Engineer: The target is the KH-like domain of the GTPase Der from Nitratidesulfovibrio vulgaris: VRIPTGQLNRAMEEVITRHQPPVVRRVRPKFYYMTQAESQPPTFVLFVNDADRIQAPYAKYIEKSLRRLFGIEHAPMRVHFRSSH

The starting binder is a nanobody, numbered sequentially: EVQLLESGGGEVQPGGSLRLSCAASGFTGIVIGMSWYRQAPGKQREWVSVIMSDGHTIYAESVKGRFTISRDNAKNTLYLQMSSLRAEDTAVYYCTSVTRSIYDPDIFYDYWGQGTLVTVKP

Predicted structure:
């Protein structure tokens, strides 16, 4: 499955708006961009100001939301968070 | 009509350098990011790098430290400076962009160029 990058970024904005990431060490994570790095399996990368601030419960919320929005409920899917250093 | 036209591909020796260019025209929306992808023979297409509208750049691990993405906003041109090229960098390189509609902020558009071939000779 390959999803257009515009659709990825719309989905990312929608997911973040619905449930903001928690503040960690006085900074709220900021998400800049989303891309699909590979298609087999679908592999998505979300670019953030600091990937170390993305805690496991929030990462799981992101993955679950993306699976629902993209219709990838039961197939392999990878989600990575990368810092923009 | 939006057009992305890649150039600068060619043959190069291992360890060599190339600069790819992508001339962009016809955008009617707000560009949120421009990227390079590549596809080697027999492999799936993979992301290489992105430059965002605020100037942030990010690279795939396989090219980090060797490739530099940049954009000349006055010329509306995206560049990829490739150094220390290896055989595994051989691929068709694609320029891409994502825009947000000025009429409906929930609408995004994707654009792709036709690609330029980079061959690193063994």
């Amino acid at each position: 499955v390959r999803i257009p990058t515009g659709q990825l970024n719309r989905a990312m904005e929608e997911v973040i708006t619905r449930h903001q990431p928690p503040v960690v060490r006085r900074v709220r994570p900021k998400f800049y961009y989303m891309t699909q790095a590979e298609s087999q399996p679908p592999t998505f990368v979300l670019f953030v100001n600091d990937a170390d601030r993305i805690q496991a419960p929030y990462a799981k919320y992101i993955e679950k939301s993306l699976r629902r929005l993209f219709g990838i409920e039961h197939a392999p899917m990878r989600v990575h968070f990368r810092s923009s250093h | 009509e939006v057009q992305l036209l890649e150039s600068g591909g060619g043959e190069v020796q291992p360890g060599g350098s190339l600069r790819l260019s992508c001339a962009a025209s016809g955008f009617t929306g707000i560009v949120i990011g421009m990227s390079w992808y590549r596809q080697a023979p027999g492999k799936q297409r993979e992301w290489v790098s992105v430059i965002m509208s605020d100037g942030h750049t990010i690279y795939a691990e396989s090219v980090k430290g060797r490739f530099t993405i940049s954009r000349d906003n006055a010329k509306n041109t995206l560049y990829l400076q490739m150094s220390s090229l290896r055989a595994e960098d051989t691929a068709v390189y694609y320029c891409t962009s994502v825009t947000r509609s000025i009429y409906d902020p929930d609408i995004f558009y994707d654009y792709w160029g036709q690609g330029t071939l980079v061959t690193v000779k063994p």

Analyst: All the structures and binding effects discussed here are predicted by computation, not measured.

Engineer: The first candidate is F108→L in the binder's CDR3, where the phenylalanine lies against G6, N9 and R10 of a target helix. What happens?

Analyst: The modelled interface deteriorates, so the starting design remains the baseline. Leucine still reaches G6 and R10 but loses N9. Some contacts appear elsewhere, while binder I32 comes away from target N9 and Y33, and binder V50 from target F47. The broad ring probably covers this helix better than a shorter, branched side chain.

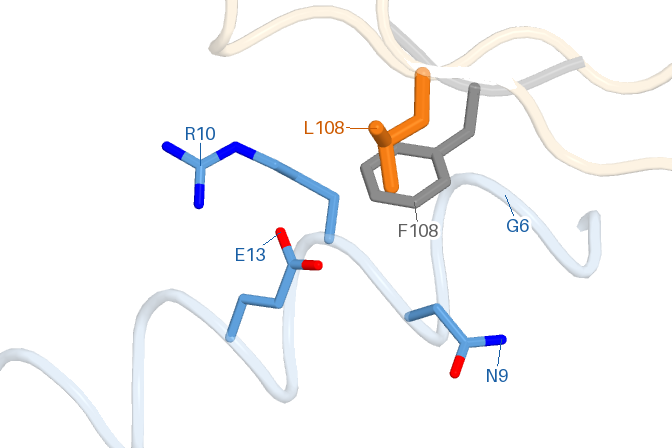
F108→L, with the old side chain in gray, the new one in orange and target G6, N9, R10 and E13 in blue. Only one of the repeated predictions is pictured each time, with dashes for its possible hydrogen bonds; some don't hold up in repeat predictions, and the text doesn't count them.

Engineer: Binder V50 in CDR2 touches Y33 and F47 on the target's strands. What does V50→I do?

Analyst: The modelled interface deteriorates sharply, and the binder can no longer be placed reliably. Isoleucine adds just one carbon, so the fit against those rings may be very sensitive to shape, though there are no contacts to confirm it.

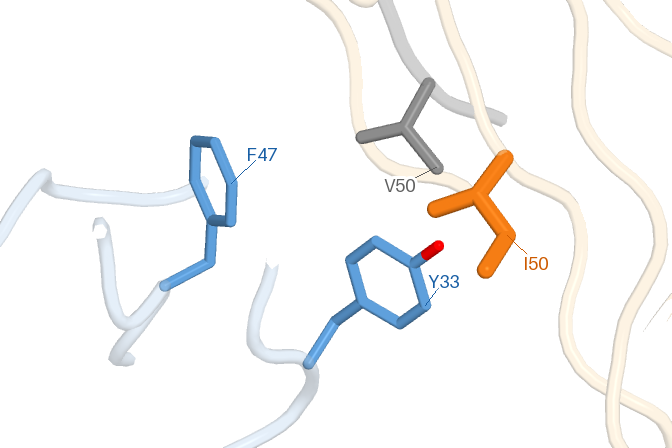
V50→I beside target Y33 and F47.

Engineer: And F108→H, replacing the CDR3 ring that rests on target G6, N9 and R10?

Analyst: There is a large deterioration in the modelled interface, with no dependable arrangement of the complex. Histidine is aromatic but smaller and more polar, which suggests that a ring alone is not enough here.

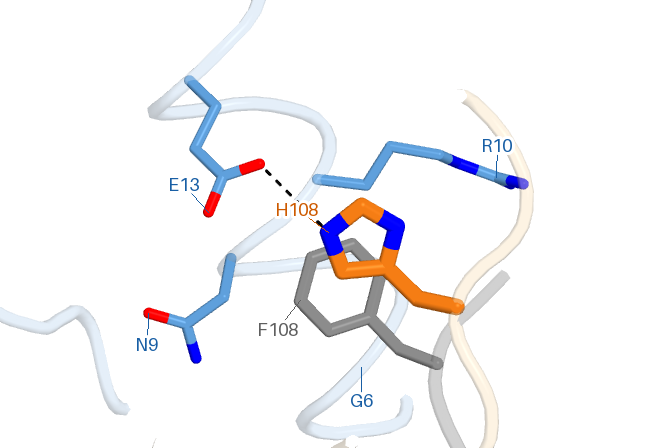
F108→H near target G6, N9, R10 and E13.

Engineer: In CDR2, binder I58 contacts target F47 and the loop residue S84. How does I58→F fare?

Analyst: The modelled interface improves greatly, and this candidate becomes the baseline. Phenylalanine keeps the contact with F47 and meets the target's loop at S83. A larger, flat side chain plausibly fills the space between strand and loop better, while giving F47 an aromatic partner.

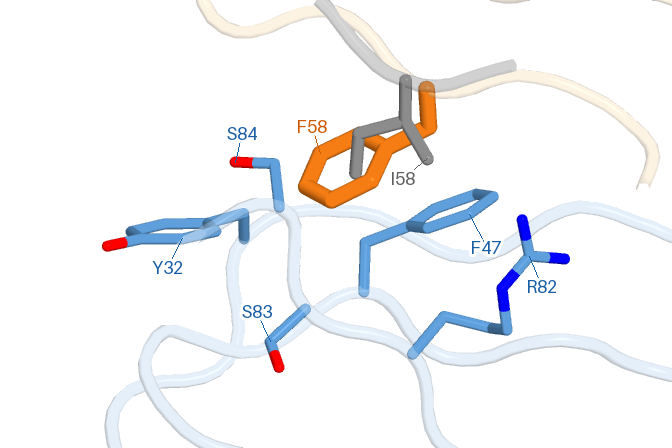
I58→F with target Y32, F47, R82, S83 and S84.

Engineer: With F58 carried forward, what about F108→T, at the CDR3 contact with target G6, N9 and R10?

Analyst: The modelled interface deteriorates. Threonine touches R10 and hydrogen-bonds to it, but gives up G6 and N9. Binder I32 also loses its contacts, and binder W47 loses its backbone hydrogen bond to target A37. The new polar bond apparently cannot replace the surface that phenylalanine covers.

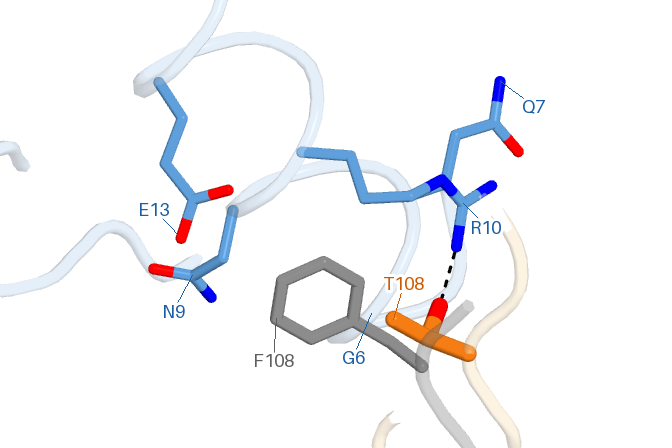
F108→T beside target G6, Q7, N9, R10 and E13.

Engineer: Binder H56 in CDR2 leans on Y32, in a target strand. What comes of H56→R?

Analyst: The modelled interface improves, so R56 joins F58 in the baseline. Arginine stays against Y32 and adds a hydrogen bond to it. Its long, flexible chain probably lets it lie along the tyrosine while bringing a polar tip within bonding distance.

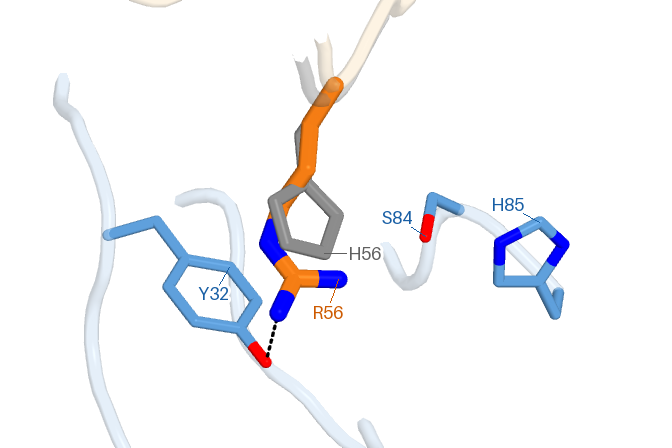
H56→R with target Y32, S84 and H85.

Engineer: What about I32→M in CDR1? The isoleucine touches target N9 on the helix and Y33 on a strand.

Analyst: The modelled interface is essentially unchanged, and I32 stays. Methionine only grazes target N9, E13 and Y33. Since looser contact costs so little, close packing here may not be decisive.

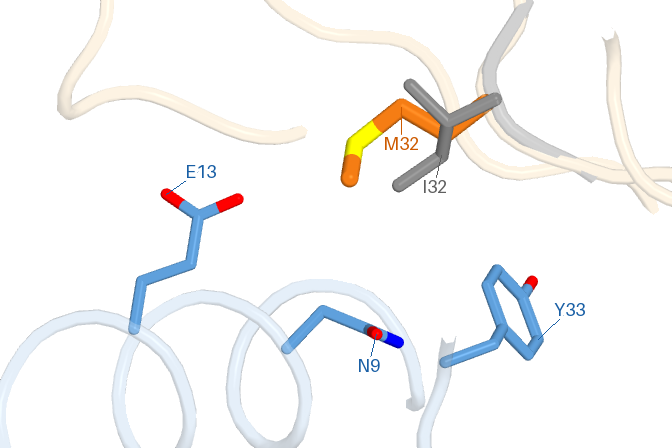
I32→M near target N9, E13 and Y33.

Engineer: Binder R56 lies against target Y32 and hydrogen-bonds to it. What does the CDR2 mutation R56→W give?

Analyst: The modelled interface deteriorates severely, leaving no trustworthy placement of the binder. Tryptophan can stack with tyrosine in principle, but its rigid bulk may be unable to reproduce arginine's reach and bonding geometry.

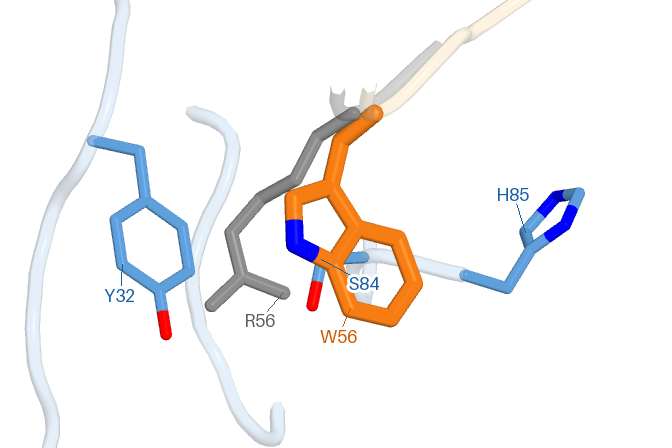
R56→W beside target Y32, S84 and H85.

Engineer: In CDR3, binder D106 only brushes target R10. How does D106→W compare?

Analyst: The modelled interface holds about level, so the mutation is not kept. Tryptophan spreads over target R10, E13 and E14, and there is a backbone hydrogen bond to R10. The contacts do not explain why this extra coverage brings no gain.

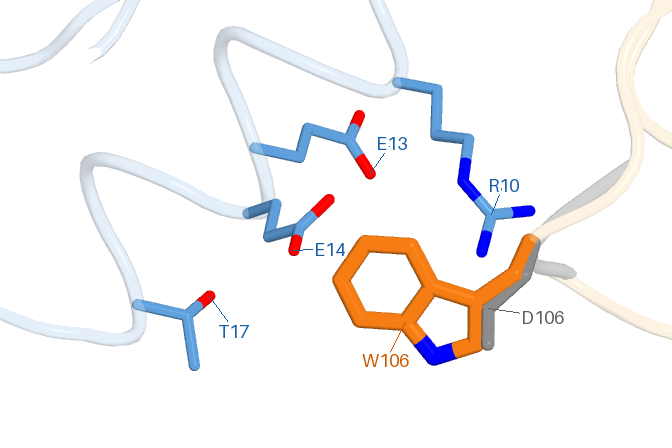
D106→W with target R10, E13, E14 and T17.

Engineer: Binder T57 in CDR2 has no consistent contact with the target. What happens with T57→A?

Analyst: The modelled interface stays much the same, and the baseline keeps threonine. Alanine makes no lasting contact either. Although both neighbours engage the target, this side chain probably points away from it.

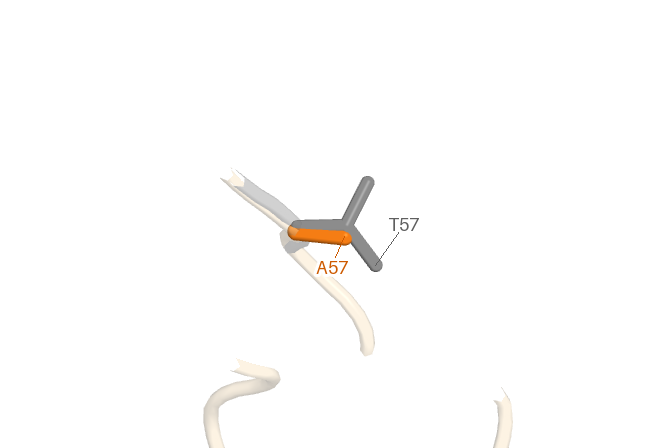
T57→A, with no target residue close enough to be drawn.

Engineer: And R56→V, replacing the CDR2 arginine that touches and hydrogen-bonds to target Y32?

Analyst: The modelled interface deteriorates greatly, and the binder's position becomes uncertain. Valine is short and its side chain cannot hydrogen-bond. Together with the histidine and tryptophan results, this suggests that the site favors flexible reach and a polar end over hydrophobicity.

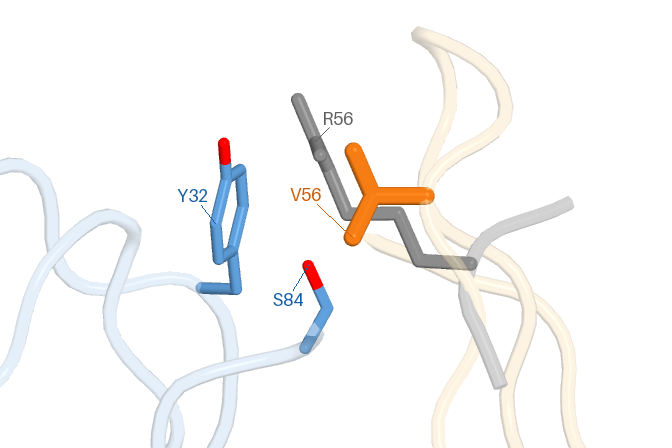
R56→V near target Y32 and S84.

Engineer: Binder V98 in CDR3 sits against T5 of the target helix. What is the effect of V98→Y?

Analyst: A steep deterioration of the modelled interface, with no reliable structure for the complex. Tyrosine is much larger than valine, and a likely explanation is that the space beside T5 cannot accommodate its ring.

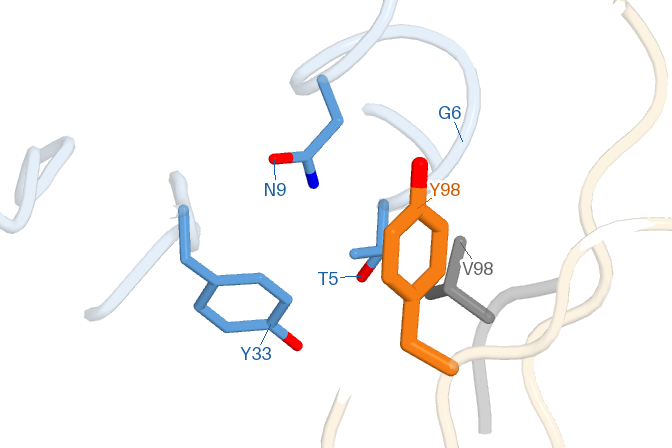
V98→Y with target T5, G6, N9 and Y33.

Engineer: How about V98→L, at that same CDR3 contact with target T5?

Analyst: Here too the modelled interface deteriorates sharply. Leucine keeps T5 and reaches target N9, and binder S35 gains a hydrogen bond to target Y33. However, binder I32 loses N9 and Y33, and the backbone bond between binder W47 and target A37 disappears. The longer side chain seems to shift how the whole binder sits.

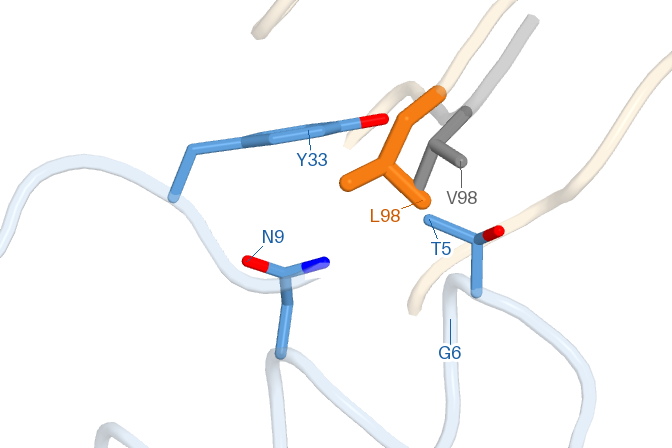
V98→L beside target T5, G6, N9 and Y33.

Engineer: In the baseline, M52 of CDR2 lies across target Y32 and Y33. What does M52→P do?

Analyst: It makes the modelled interface deteriorate. Proline retains Y33 but loses Y32. It probably lacks the length to span both tyrosines, and its ring may also constrain the CDR2 backbone.

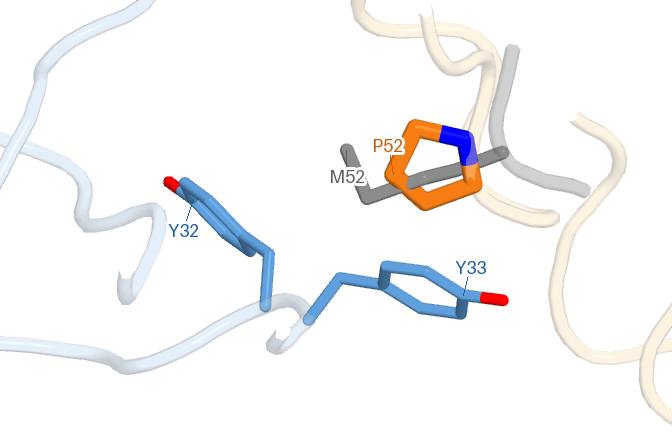
M52→P near target Y32 and Y33.

Engineer: What about V50→Y, where the CDR2 valine meets target Y33 and F47?

Analyst: The modelled interface deteriorates. Tyrosine touches the same rings, but its neighbours rearrange: binder M52 loses target Y33, binder V98 gains it, and binder R56 reaches target S84. Valine probably suits the shape of this cluster. Size alone is no explanation, since the smaller isoleucine does more harm than tyrosine, albeit on an earlier baseline.

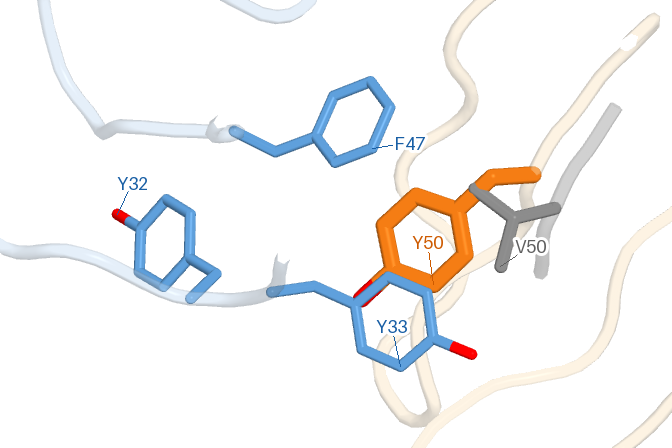
V50→Y with target Y32, Y33 and F47.

Engineer: And M52→F, replacing the CDR2 methionine that spans target Y32 and Y33?

Analyst: This candidate's modelled interface deteriorates as well. Phenylalanine keeps both tyrosines and adds target F47, so the contacts do not account for the result. Since both proline and phenylalanine fall short, methionine's flexibility may be what suits this position.

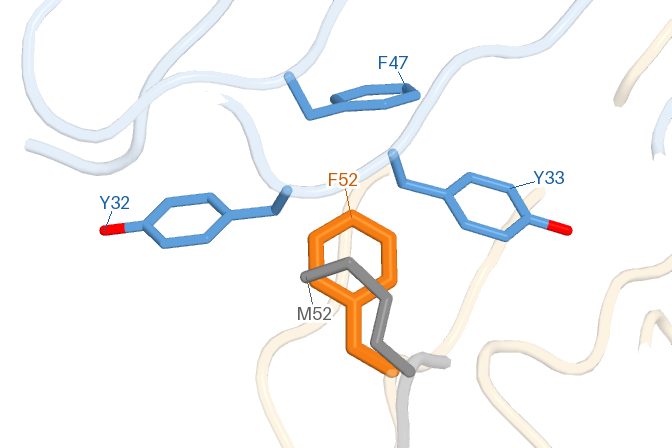
M52→F beside target Y32, Y33 and F47.

Engineer: Binder F58 in CDR2 now touches target F47, S83 and S84. What happens with F58→I, which restores the original residue while keeping R56?

Analyst: The modelled interface deteriorates, so F58 stays. Isoleucine holds F47 and S84 but loses S83. That supports the idea that the ring's wider reach helps, whether binder position 56 is histidine or arginine.

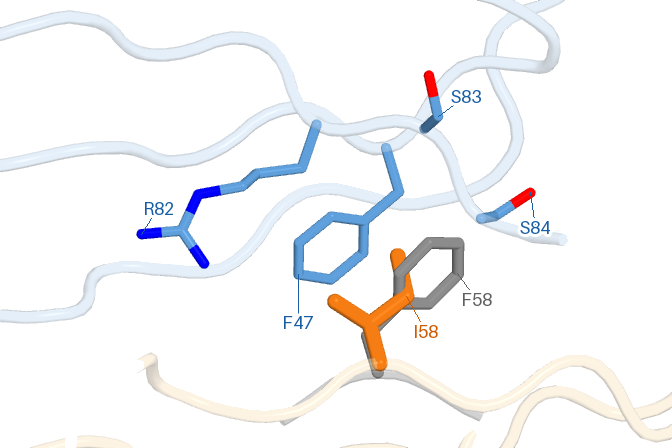
F58→I with target F47, R82, S83 and S84.

Engineer: How does V98→W fare, at the CDR3 valine next to target T5?

Analyst: The modelled interface deteriorates heavily, and no convincing bound arrangement emerges. Leucine, tyrosine and tryptophan are all larger than valine and all do far worse, which points to a tight limit on space.

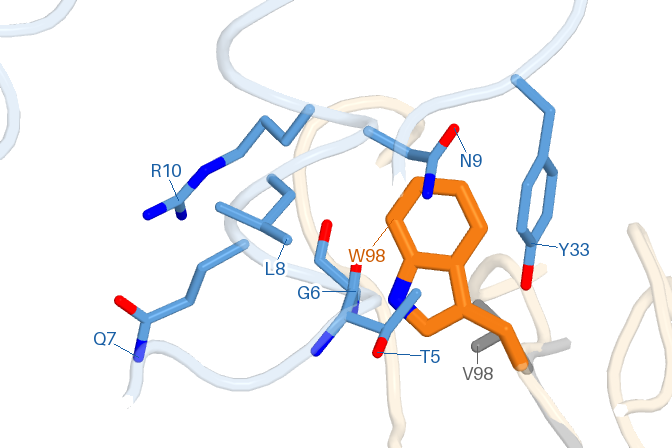
V98→W laid onto the earlier design's pose, with target T5, G6, Q7, L8, N9, R10 and Y33.

Engineer: Which design is best overall?

Analyst: The one carrying H56→R + I58→F, whose modelled interface is greatly improved over the start and is predicted with confidence. Its sequence is: EVQLLESGGGEVQPGGSLRLSCAASGFTGIVIGMSWYRQAPGKQREWVSVIMSDGRTFYAESVKGRFTISRDNAKNTLYLQMSSLRAEDTAVYYCTSVTRSIYDPDIFYDYWGQGTLVTVKP

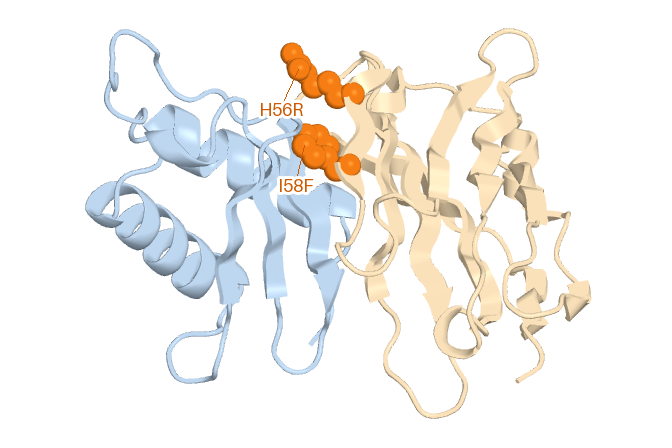
The whole final complex, with the target in pale blue, the binder in pale orange and the side chains changed by H56→R + I58→F as orange spheres.

Engineer: So what does this target want from a binder?

Analyst: The predictions favor a CDR2 fitted to the target's aromatic patch of Y32, Y33 and F47. That means phenylalanine at binder position 58 to bridge F47 and the S83–S84 loop, and a long, polar arginine at 56 to touch and hydrogen-bond to Y32. A flexible methionine at 52 and a compact valine at 50 complete the fit.

Against the target helix, they favor a broad, nonpolar ring at binder position 108 and a small valine at 98. Other modelled contacts are untested by mutation. Binder R100 forms a salt bridge with target E13, and binder D110 hydrogen-bonds to the backbone of target T5 and G6. From the framework, Y37 bonds to target T35, Q44 to target S39 and Q40, and W47 pairs backbone to backbone with target A37.

The predictions argue against enlarging binder positions 50 or 98, shrinking 58 or 108, putting proline or phenylalanine at 52, or putting valine or tryptophan at 56. The mutations tried at 32, 57 and 106 make little difference. Touching more of the target does not by itself improve predicted binding, which seems to depend on each side chain fitting without displacing its neighbours.